Side-chain swaps in a minibinder against the glycosyltransferase TuaH

A loop phenylalanine stands out among the leucines and isoleucines of a largely hydrophobic site on TuaH, a putative teichuronic acid biosynthesis glycosyltransferase from Eubacteriales. This site is the target of a 67-residue minibinder. All structures and binding outcomes described here come from computation, and none is measured.

Target sequence: MKKIIMCEHLGFDSEFKLGGHHYAESFSKEHYDVLWLCPVYNELIYLKDKDLYKKRKGINKKPFKKIDSISTYAPYSLILYGNYKFLNTKLINKLSIDLTLPNLYKTLSENKFQEVDILWITNIKYYPLIQNVKYKKLIYRCSDNQEEFNTTCKSMVEIENEIIKKSDIVFVTSRNLIEKKRKVREDLVYLPNGVELNNFIRDKYVMPKEFKNNPRKKCIYIGAIDYWFDLKLVKKCADNLKNIDFYLIGPWKIDLSSLKKYDNIHLLGKKDYKEIPNYLYYSDVSIIPFEVSALTDSITPIKLYEYMSVGLNVVSTNFKEMEHINSPAYIGKNYNEFCDYILLAIQNKEKNKEKNIEFAKSNTWEKRFEKIKKYIEKD

Starting binder sequence: SRYIRYRDFDIYKEERDGYDYYYIYRGGKLKAEMVVKDGELRDAKLYKFDDDVVIVFAFLFYRVFFF

Modelled complex:
Amino acid sequence: MKKIIMCEHLGFDSEFKLGGHHYAESFSKEHYDVLWLCPVYNELIYLKDKDLYKKRKGINKKPFKKIDSISTYAPYSLILYGNYKFLNTKLINKLSIDLTLPNLYKTLSENKFQEVDILWITNIKYYPLIQNVKYKKLIYRCSDNQEEFNTTCKSMVEIENEIIKKSDIVFVTSRNLIEKKRKVREDLVYLPNGVELNNFIRDKYVMPKEFKNNPRKKCIYIGAIDYWFDLKLVKKCADNLKNIDFYLIGPWKIDLSSLKKYDNIHLLGKKDYKEIPNYLYYSDVSIIPFEVSALTDSITPIKLYEYMSVGLNVVSTNFKEMEHINSPAYIGKNYNEFCDYILLAIQNKEKNKEKNIEFAKSNTWEKRFEKIKKYIEKD
Amino acid sequence: SRYIRYRDFDIYKEERDGYDYYYIYRGGKLKAEMVVKDGELRDAKLYKFDDDVVIVFAFLFYRVFFF
Repeated sequence: MKKIIMCEHLGFDSEFKLGGHHYAESFSKEHYDVLWLCPVYNELIYLKDKDLYKKRKGINKKPFKKIDSISTYAPYSLILYGNYKFLNTKLINKLSIDLTLPNLYKTLSENKFQEVDILWITNIKYYPLIQNVKYKKLIYRCSDNQEEFNTTCKSMVEIENEIIKKSDIVFVTSRNLIEKKRKVREDLVYLPNGVELNNFIRDKYVMPKEFKNNPRKKCIYIGAIDYWFDLKLVKKCADNLKNIDFYLIGPWKIDLSSLKKYDNIHLLGKKDYKEIPNYLYYSDVSIIPFEVSALTDSITPIKLYEYMSVGLNVVSTNFKEMEHINSPAYIGKNYNEFCDYILLAIQNKEKNKEKNIEFAKSNTWEKRFEKIKKYIEKD
Repeated sequence: SRYIRYRDFDIYKEERDGYDYYYIYRGGKLKAEMVVKDGELRDAKLYKFDDDVVIVFAFLFYRVFFF
């Protein structure tokens, strides 16, 4: 049986599933013996988050216990590595693993994980394992630019660069990160986040009550509404397209009072995740009206794939990550073009349905894992 | 010269050229060492990862940097 150690930022039992969770499950289905290493912890975590500390301690006390066929472990260490005085050097990073109790390398050996087929690093704080675990392949998944966070210290940048250089394969989740990391290494592999479509693809949809007895065309946005959302654009569209209803579904963290004076803009608030596919299916077009700025460079357009999974046409602004994806979405390069494309997308609703569904299905977490397997099987 | 005794470990401190060298012994055998200059950890080595050695090293580290 092949073995993999996955060094991750979260516990496997976290409420929020990220790429690592999906890939751990995929490796398990491929008959890997998977060890998920949670972040190293100690009592300093208790001072910040009591519930997190208790979760880590519980995992530590039951080493290598399986959750959904995946072995989990949280190493306890007397010294934590981080952006704090005296704790922010490469030497402390090494000590954070050396000073684990029980010692992590000893624990790995006792559980037959001292030698594995894959050492998979997402959490760079596990850099010391590169020198102390035997592996056939070293893989780094780069999902954040460490240089841009104020919790990042100089040694973390140095450590990440070393991991990038030493890895057999480096997966990078965005084109922006590829451009920034290319100065360290040229053969980086683009592997964006995938989408989970199980909730969206259904045999039957139920018309939402808000749509009943309304023959007008429906333009929908689903998601959080925050600083990246272009309010001016949505207002422009509502003014230009008075016979189209615009539905905005999701929580918001910015002031939306200026939208309430528009008779054709409807703020529906947060809806149950299970109801979202019904709103999409019975809509005529969807939008991604995001600001085109440095703030949106790293936004992954998961909504693109979710919208398209029910066959819906998408009209989007040309923010950096959208430009790269080369999707069948209608891309408005200015406000007038965006508004015009809403009409065109409505007209072509049935024409593009199958193409949109096929595009969504090609961007699932399963498709991302197929690419991972292709690179692992190269030698 | 001996700096401190902790459990059955003897910790020695030597100062040379502005560096503080700490040596952690148990039964006459060197188990770990730590080097400090200008209030910063400059080097550290544990020759064994026995739980007691790890604990004593962490004790010394916290005493030197945090009290």

In the starting model, the binder meets the target with its fifth strand, the following loop and its helix. The strand lies against target Leu91, Leu95 and Leu99, and the loop reaches target Asp98 and Asn103. The helix runs from target Leu101, past Leu78 and Ile79, to the loop phenylalanine, Phe86. Each variant is made from the best design so far, called the incumbent, and compared with it. Swaps always refer to the binder.

The first variant, V54F+F57L, alters two helix residues: Val54, which contacts target Leu99 and Leu101, and Phe57, which contacts target Leu95 and Leu99. It is a far poorer predicted binder than the starting design. No reliable binding geometry emerges, so new contacts cannot be assigned. Crowding at position 54 and loss of aromatic surface at position 57 are both plausible causes.

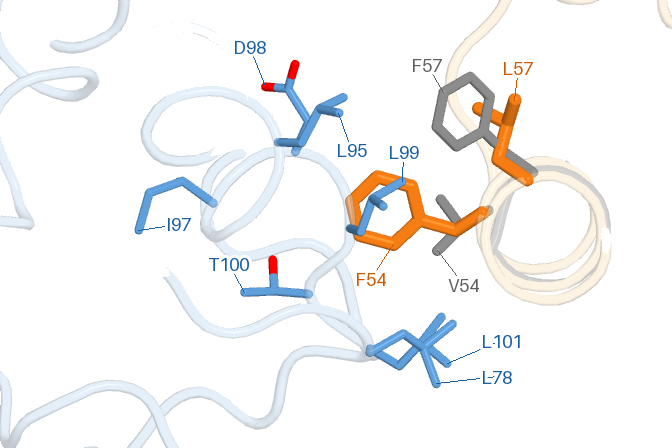
V54F+F57L laid onto the earlier design's pose, with old side chains in gray, new ones in orange and target residues, including Leu95, Leu99 and Leu101, in blue. Each close-up shows one of several predicted models, with close polar atoms joined by dashes; a bond that most other predictions lack is treated as absent in the text.

R42Y+V54F combines the same replacement of Val54 with a swap of strand residue Arg42, which only grazes target Leu91. The pair is predicted to be severely damaging, and the binder again cannot be placed with confidence. The shared swap suggests that a phenyl ring is too large for position 54, although V54F is not tested alone.

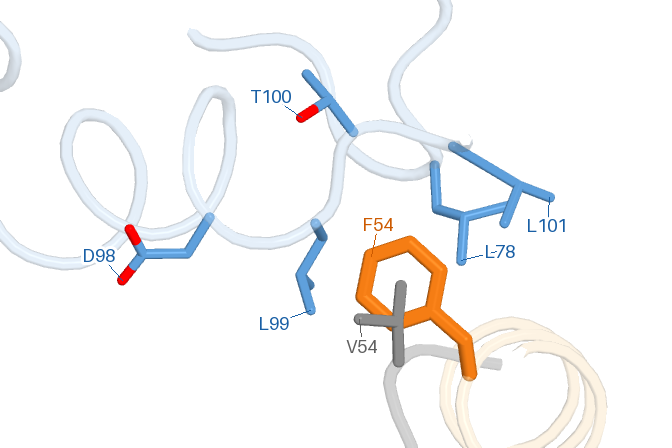
V54F with target Leu78, Leu99 and Leu101.

In F49S+D51M, serine replaces loop residue Phe49, which rests against target Asp98 and Asn103, and methionine replaces helix residue Asp51, which touches target Leu101. The modelled interface deteriorates. Ser49 makes no lasting contact with the target, while Met51 stays against Leu101. The cost may come from the lost loop contacts or from removing an aspartate near the start of the helix, where a negative charge is often stabilizing.

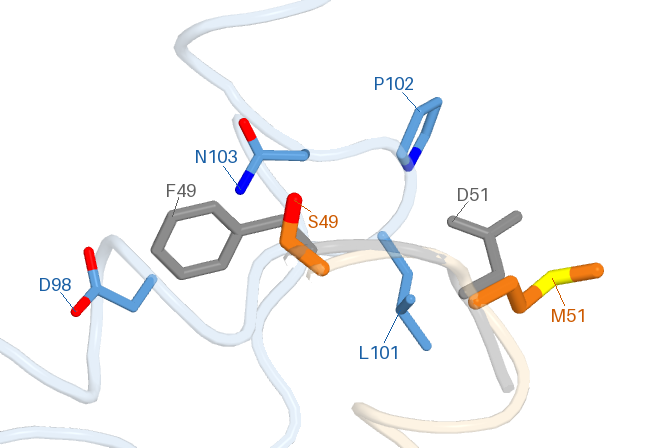
F49S+D51M with target Asp98, Leu101, Pro102 and Asn103.

F49N changes only the loop phenylalanine, taking its ring away from target Asp98 and Asn103. This variant is predicted to bind more tightly and becomes the incumbent. Asn49 merely brushes target Asn103, so added contact does not explain the gain. A small amide may suit these polar neighbours better than a hydrophobic ring, or it may favor the shape of the loop.

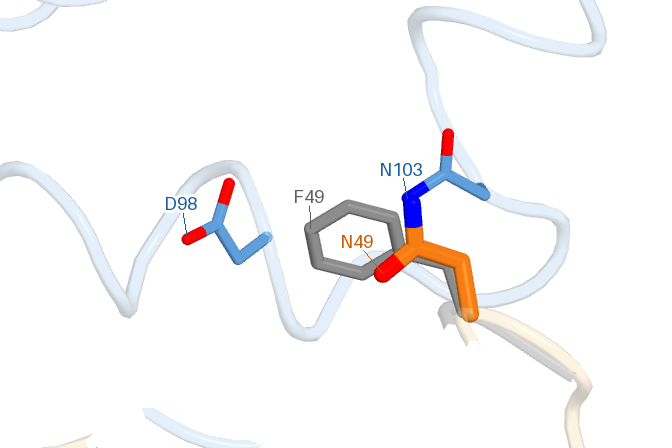
F49N with target Asp98 and Asn103.

R42V+F66W replaces Arg42, at the fringe of target Leu91, and Phe66, which meets target Phe86 from the far end of the helix. The variant underperforms badly in silico. Val42 remains marginal to the interface, and Trp66 reaches target Leu87 as well as Phe86. These contacts do not account for the loss, but they show that touching more of the target need not improve a design.

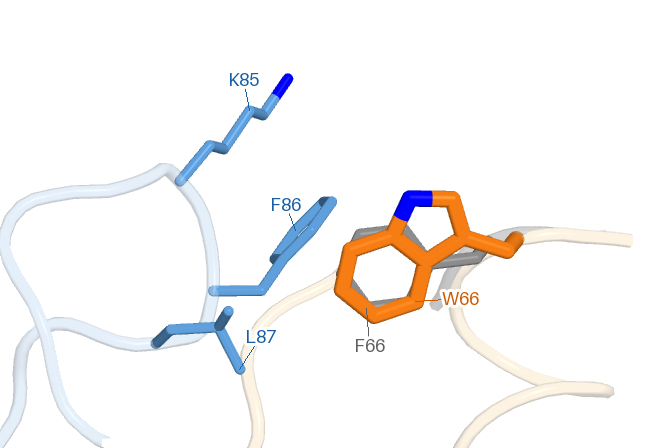
F66W with target Lys85, Phe86 and Leu87.

L46E puts a glutamate in place of the strand leucine that lies against target Leu99. Predicted binding is much weaker, and the model gives no dependable placement of the binder. The likely reason is that a carboxylate pressed against a leucine gives up water without gaining a polar partner, while the original hydrophobic contact is lost.

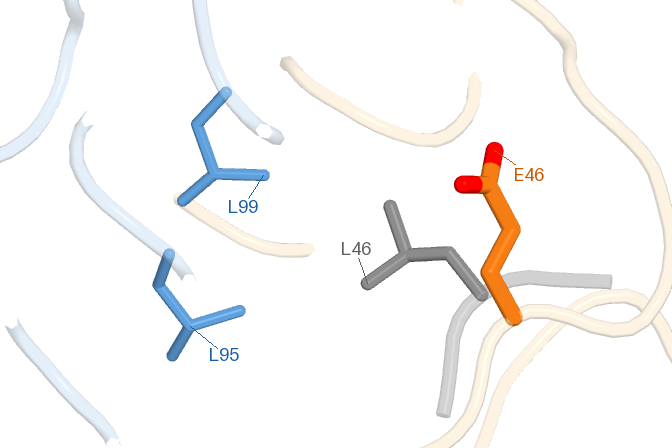
L46E laid onto the earlier design's pose, with target Leu95 and Leu99.

K48E+I55R reverses the charge of loop residue Lys48, which has no stable target contact, and replaces helix residue Ile55, which touches target Leu101. The pair is predicted to be tolerated, with essentially no change, and the incumbent stays. Glu48 remains out of contact, and Arg55 still meets target Leu101. The aliphatic stem of arginine can probably stand in for isoleucine while its charged tip stays in water.

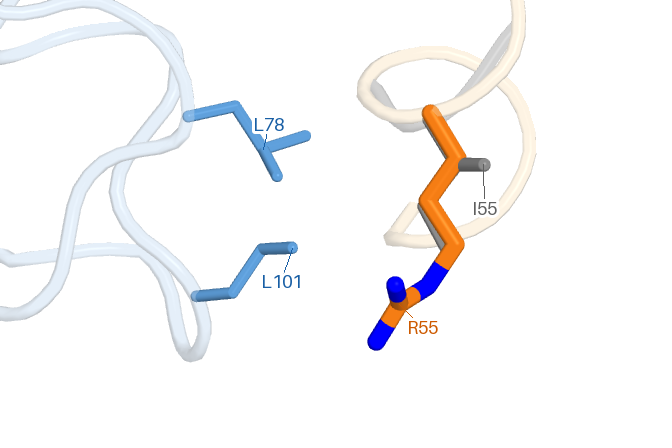
I55R with target Leu78 and Leu101.

I4L+K29E alters Ile4 in the binder's first strand and Lys29 in its fourth, neither of which engages the target. The result is a poorer predicted binder. The new residues also lie outside the interface, so contacts offer no explanation. An effect on the binder's own sheet is possible, since leucine favors strands less than isoleucine does.

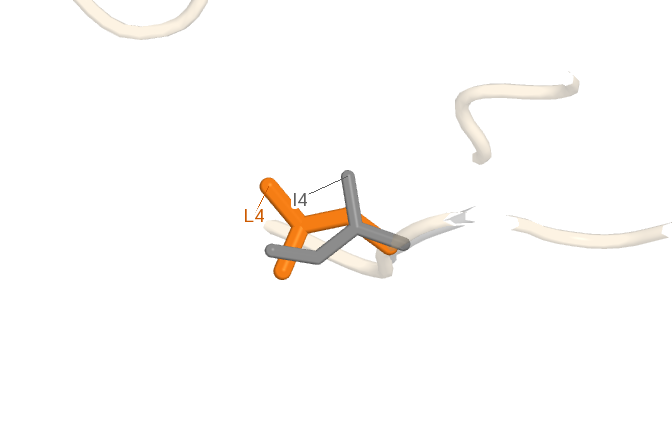
I4L, with no target residue close enough to be drawn.

I55R+V56A again replaces the isoleucine beside target Leu101, this time also shortening Val56, a helix residue with no persistent target contact. The modelled interface improves, and both swaps join F49N in the incumbent. Arg55 keeps the contact with target Leu101, and Ala56 gains none. Because I55R brings no net gain alongside K48E, the high helix propensity of alanine may matter here, but neither swap is isolated.

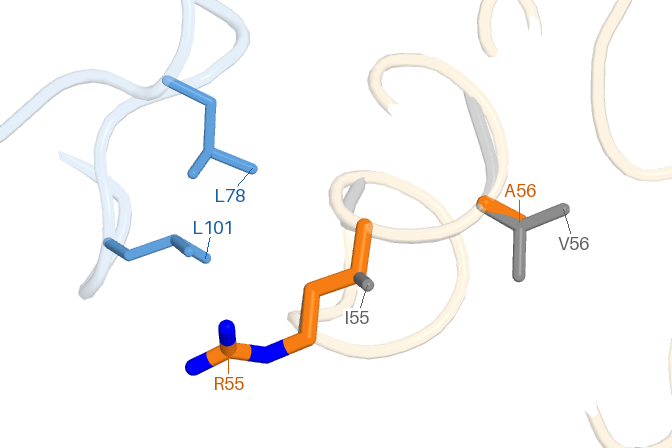
I55R+V56A with target Leu78 and Leu101.

R7K exchanges one basic residue for another at a binder loop position away from the interface. Predicted binding is about the same, and the swap is not carried forward. Lys7 likewise leaves the target untouched, and the conserved charge probably leaves its surroundings much as they were.

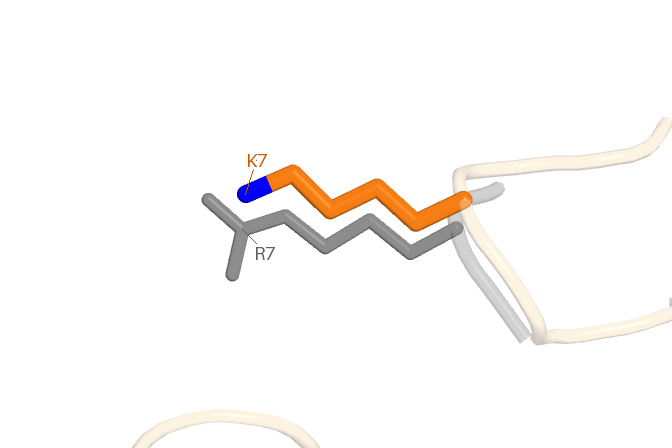
R7K, with no target residue near enough to appear.

D51W introduces a large indole early in the helix, where Asp51 adjoins target Leu101. The swap is predicted to be highly damaging, leaving no trustworthy bound arrangement. Taken with the earlier variant containing D51M, this suggests that position 51 prefers a small polar residue even though its target neighbour is a leucine.

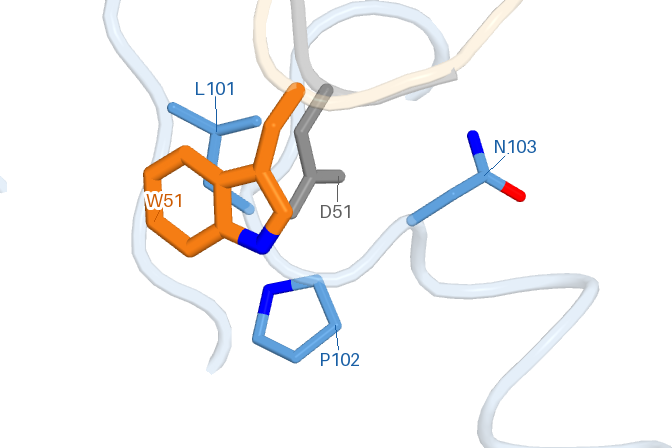
D51W with target Leu101, Pro102 and Asn103.

A44I+R55F enlarges strand residue Ala44, which sits against target Leu95, and replaces Arg55, beside target Leu101, with an aromatic residue. This variant is predicted to bind far more weakly, and its position on the target is uncertain. A branched side chain may not fit where the alanine methyl group meets the target, though Phe55 could also be responsible.

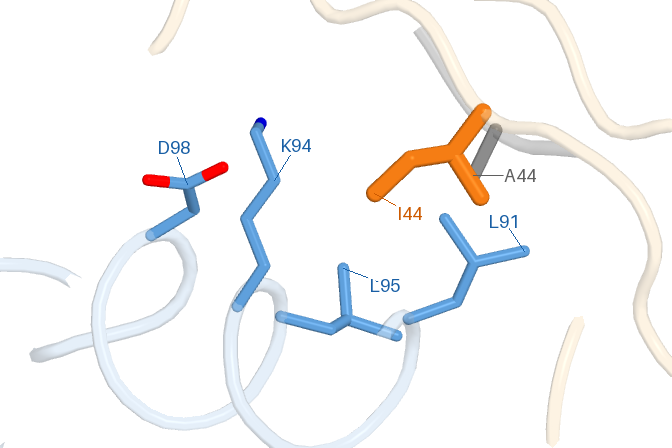
A44I with target Leu91, Lys94, Leu95 and Asp98.

R55Y+F65L changes both Arg55, next to target Leu101, and Phe65, which leans on target Phe86. The modelled interface deteriorates sharply. Tyr55 reaches target Leu78 in addition to Leu101, whereas Leu65 scarcely reaches target Phe86. Loss of the contact between aromatic rings is a reasonable explanation, but a penalty from the tyrosine cannot be excluded.

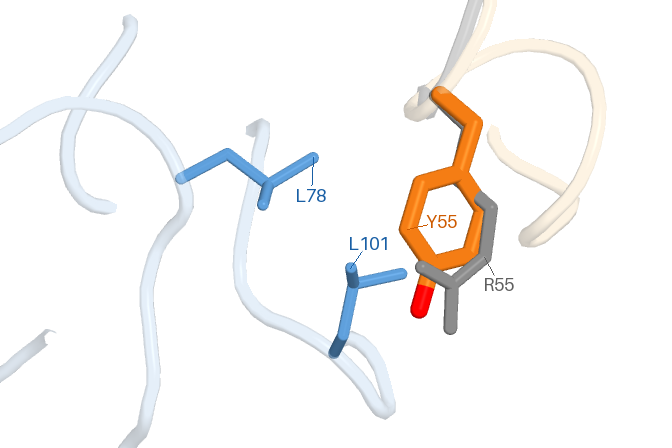
R55Y with target Leu78 and Leu101.

L41I+R55Y pairs the same replacement of Arg55 with a swap of Leu41, the strand residue in contact with target Leu91. It underperforms the incumbent in silico by a wide margin. Ile41 touches target Leu91 and Ile92, and Tyr55 again touches target Leu78 and Leu101, so lost contact is not the explanation. Every variant with an aromatic residue at position 55 fares much worse, which hints that a ring is unsuitable there, although each carries a second swap.

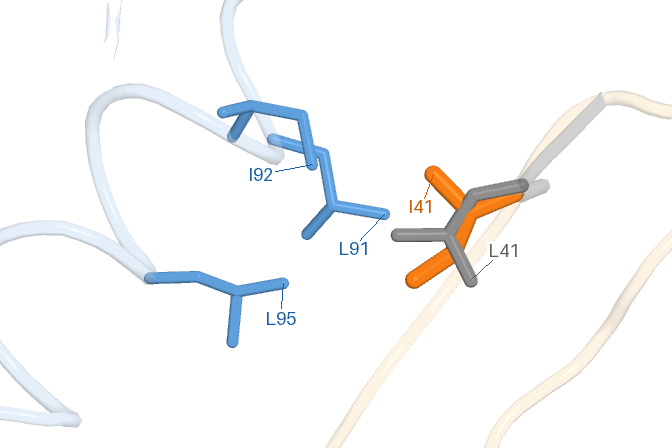
L41I with target Leu91, Ile92 and Leu95.

F61Y+F65V adds a hydroxyl to Phe61, which nestles among target Ile79, Leu87 and Ile92, and removes the Phe65 ring from beside target Phe86. The combination is a much poorer predicted binder. Tyr61 retains target Ile79 and Ile92 but loses Leu87, and Val65 has no sustained contact, while binder Glu40 now meets target Phe86. A hydroxyl in nonpolar surroundings and a short, branched residue in the helix may both contribute.

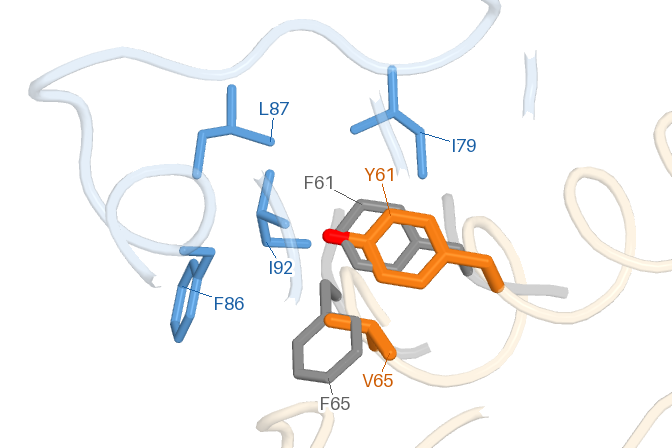
F61Y+F65V with target Ile79, Phe86, Leu87 and Ile92.

K29E+V54A reverses the charge of Lys29, outside the interface, and trims Val54, which contacts target Leu99 and Leu101. The pair is predicted to be advantageous, and both swaps enter the incumbent. Glu29 stays clear of the target, and Ala54 touches only target Leu99. Elsewhere, binder Asn49 now settles against target Asn103 and forms a hydrogen bond with it. A smaller residue at position 54 may let the helix and loop seat more closely, which would fit the poor results with V54F. K29E also occurs in an earlier, poorer variant, but its contribution here cannot be separated.

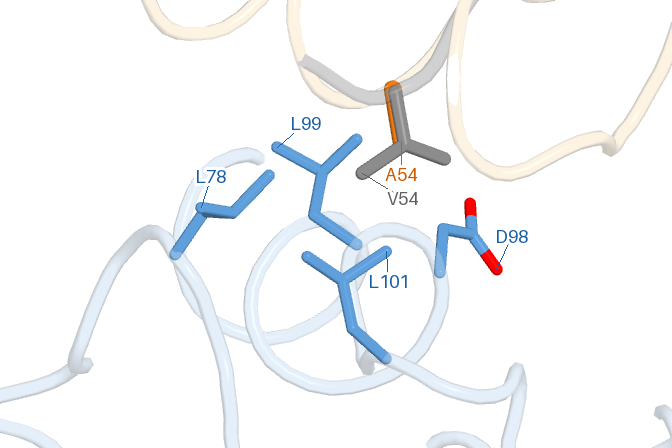
V54A with target Leu78, Asp98, Leu99 and Leu101.

The best design overall is K29E+F49N+V54A+I55R+V56A. It is a far better predicted binder than the starting design, and its interface is modelled with confidence.

Final binder sequence: SRYIRYRDFDIYKEERDGYDYYYIYRGGELKAEMVVKDGELRDAKLYKNDDDVARAFAFLFYRVFFF

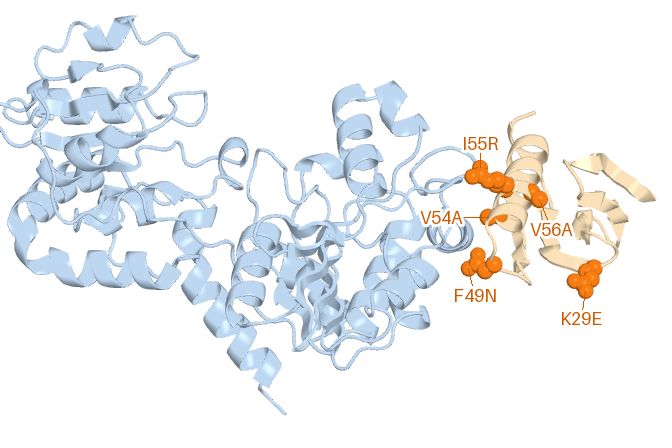
The whole final complex, with the target in pale blue, the binder in pale orange and side chains that differ from the start as orange spheres.

Against this site, the predictions favor a closely fitted hydrophobic face with a polar edge. On the binder strand, Leu41, Ala44 and Leu46 supply aliphatic side chains for target Leu91, Leu95 and Leu99, respectively. On the binder helix, Phe57 covers target Leu95 and Leu99, Phe61 sits among target Ile79, Leu87 and Ile92, and Phe65 and Phe66 meet target Phe86. Binder Ala58 touches target Leu78, and binder Tyr62 forms a hydrogen bond to the backbone of that leucine while contacting target Ile79, although neither binder position is varied.

Near target Leu101 and Asn103, the predictions favor a binder with asparagine at 49, aspartate at 51, a small residue at 54, and arginine at 55 together with alanine at 56. Single swaps argue against a negative charge at 46 and a bulky indole at 51. Paired swaps argue, less directly, against aromatic rings at 54 or 55, a larger residue at 44 and replacement of the helix phenylalanines that contact the target. Overall, the predictions favor keeping the central hydrophobic contacts and using small or polar side chains at their edge, without adding bulk simply to touch more of the target.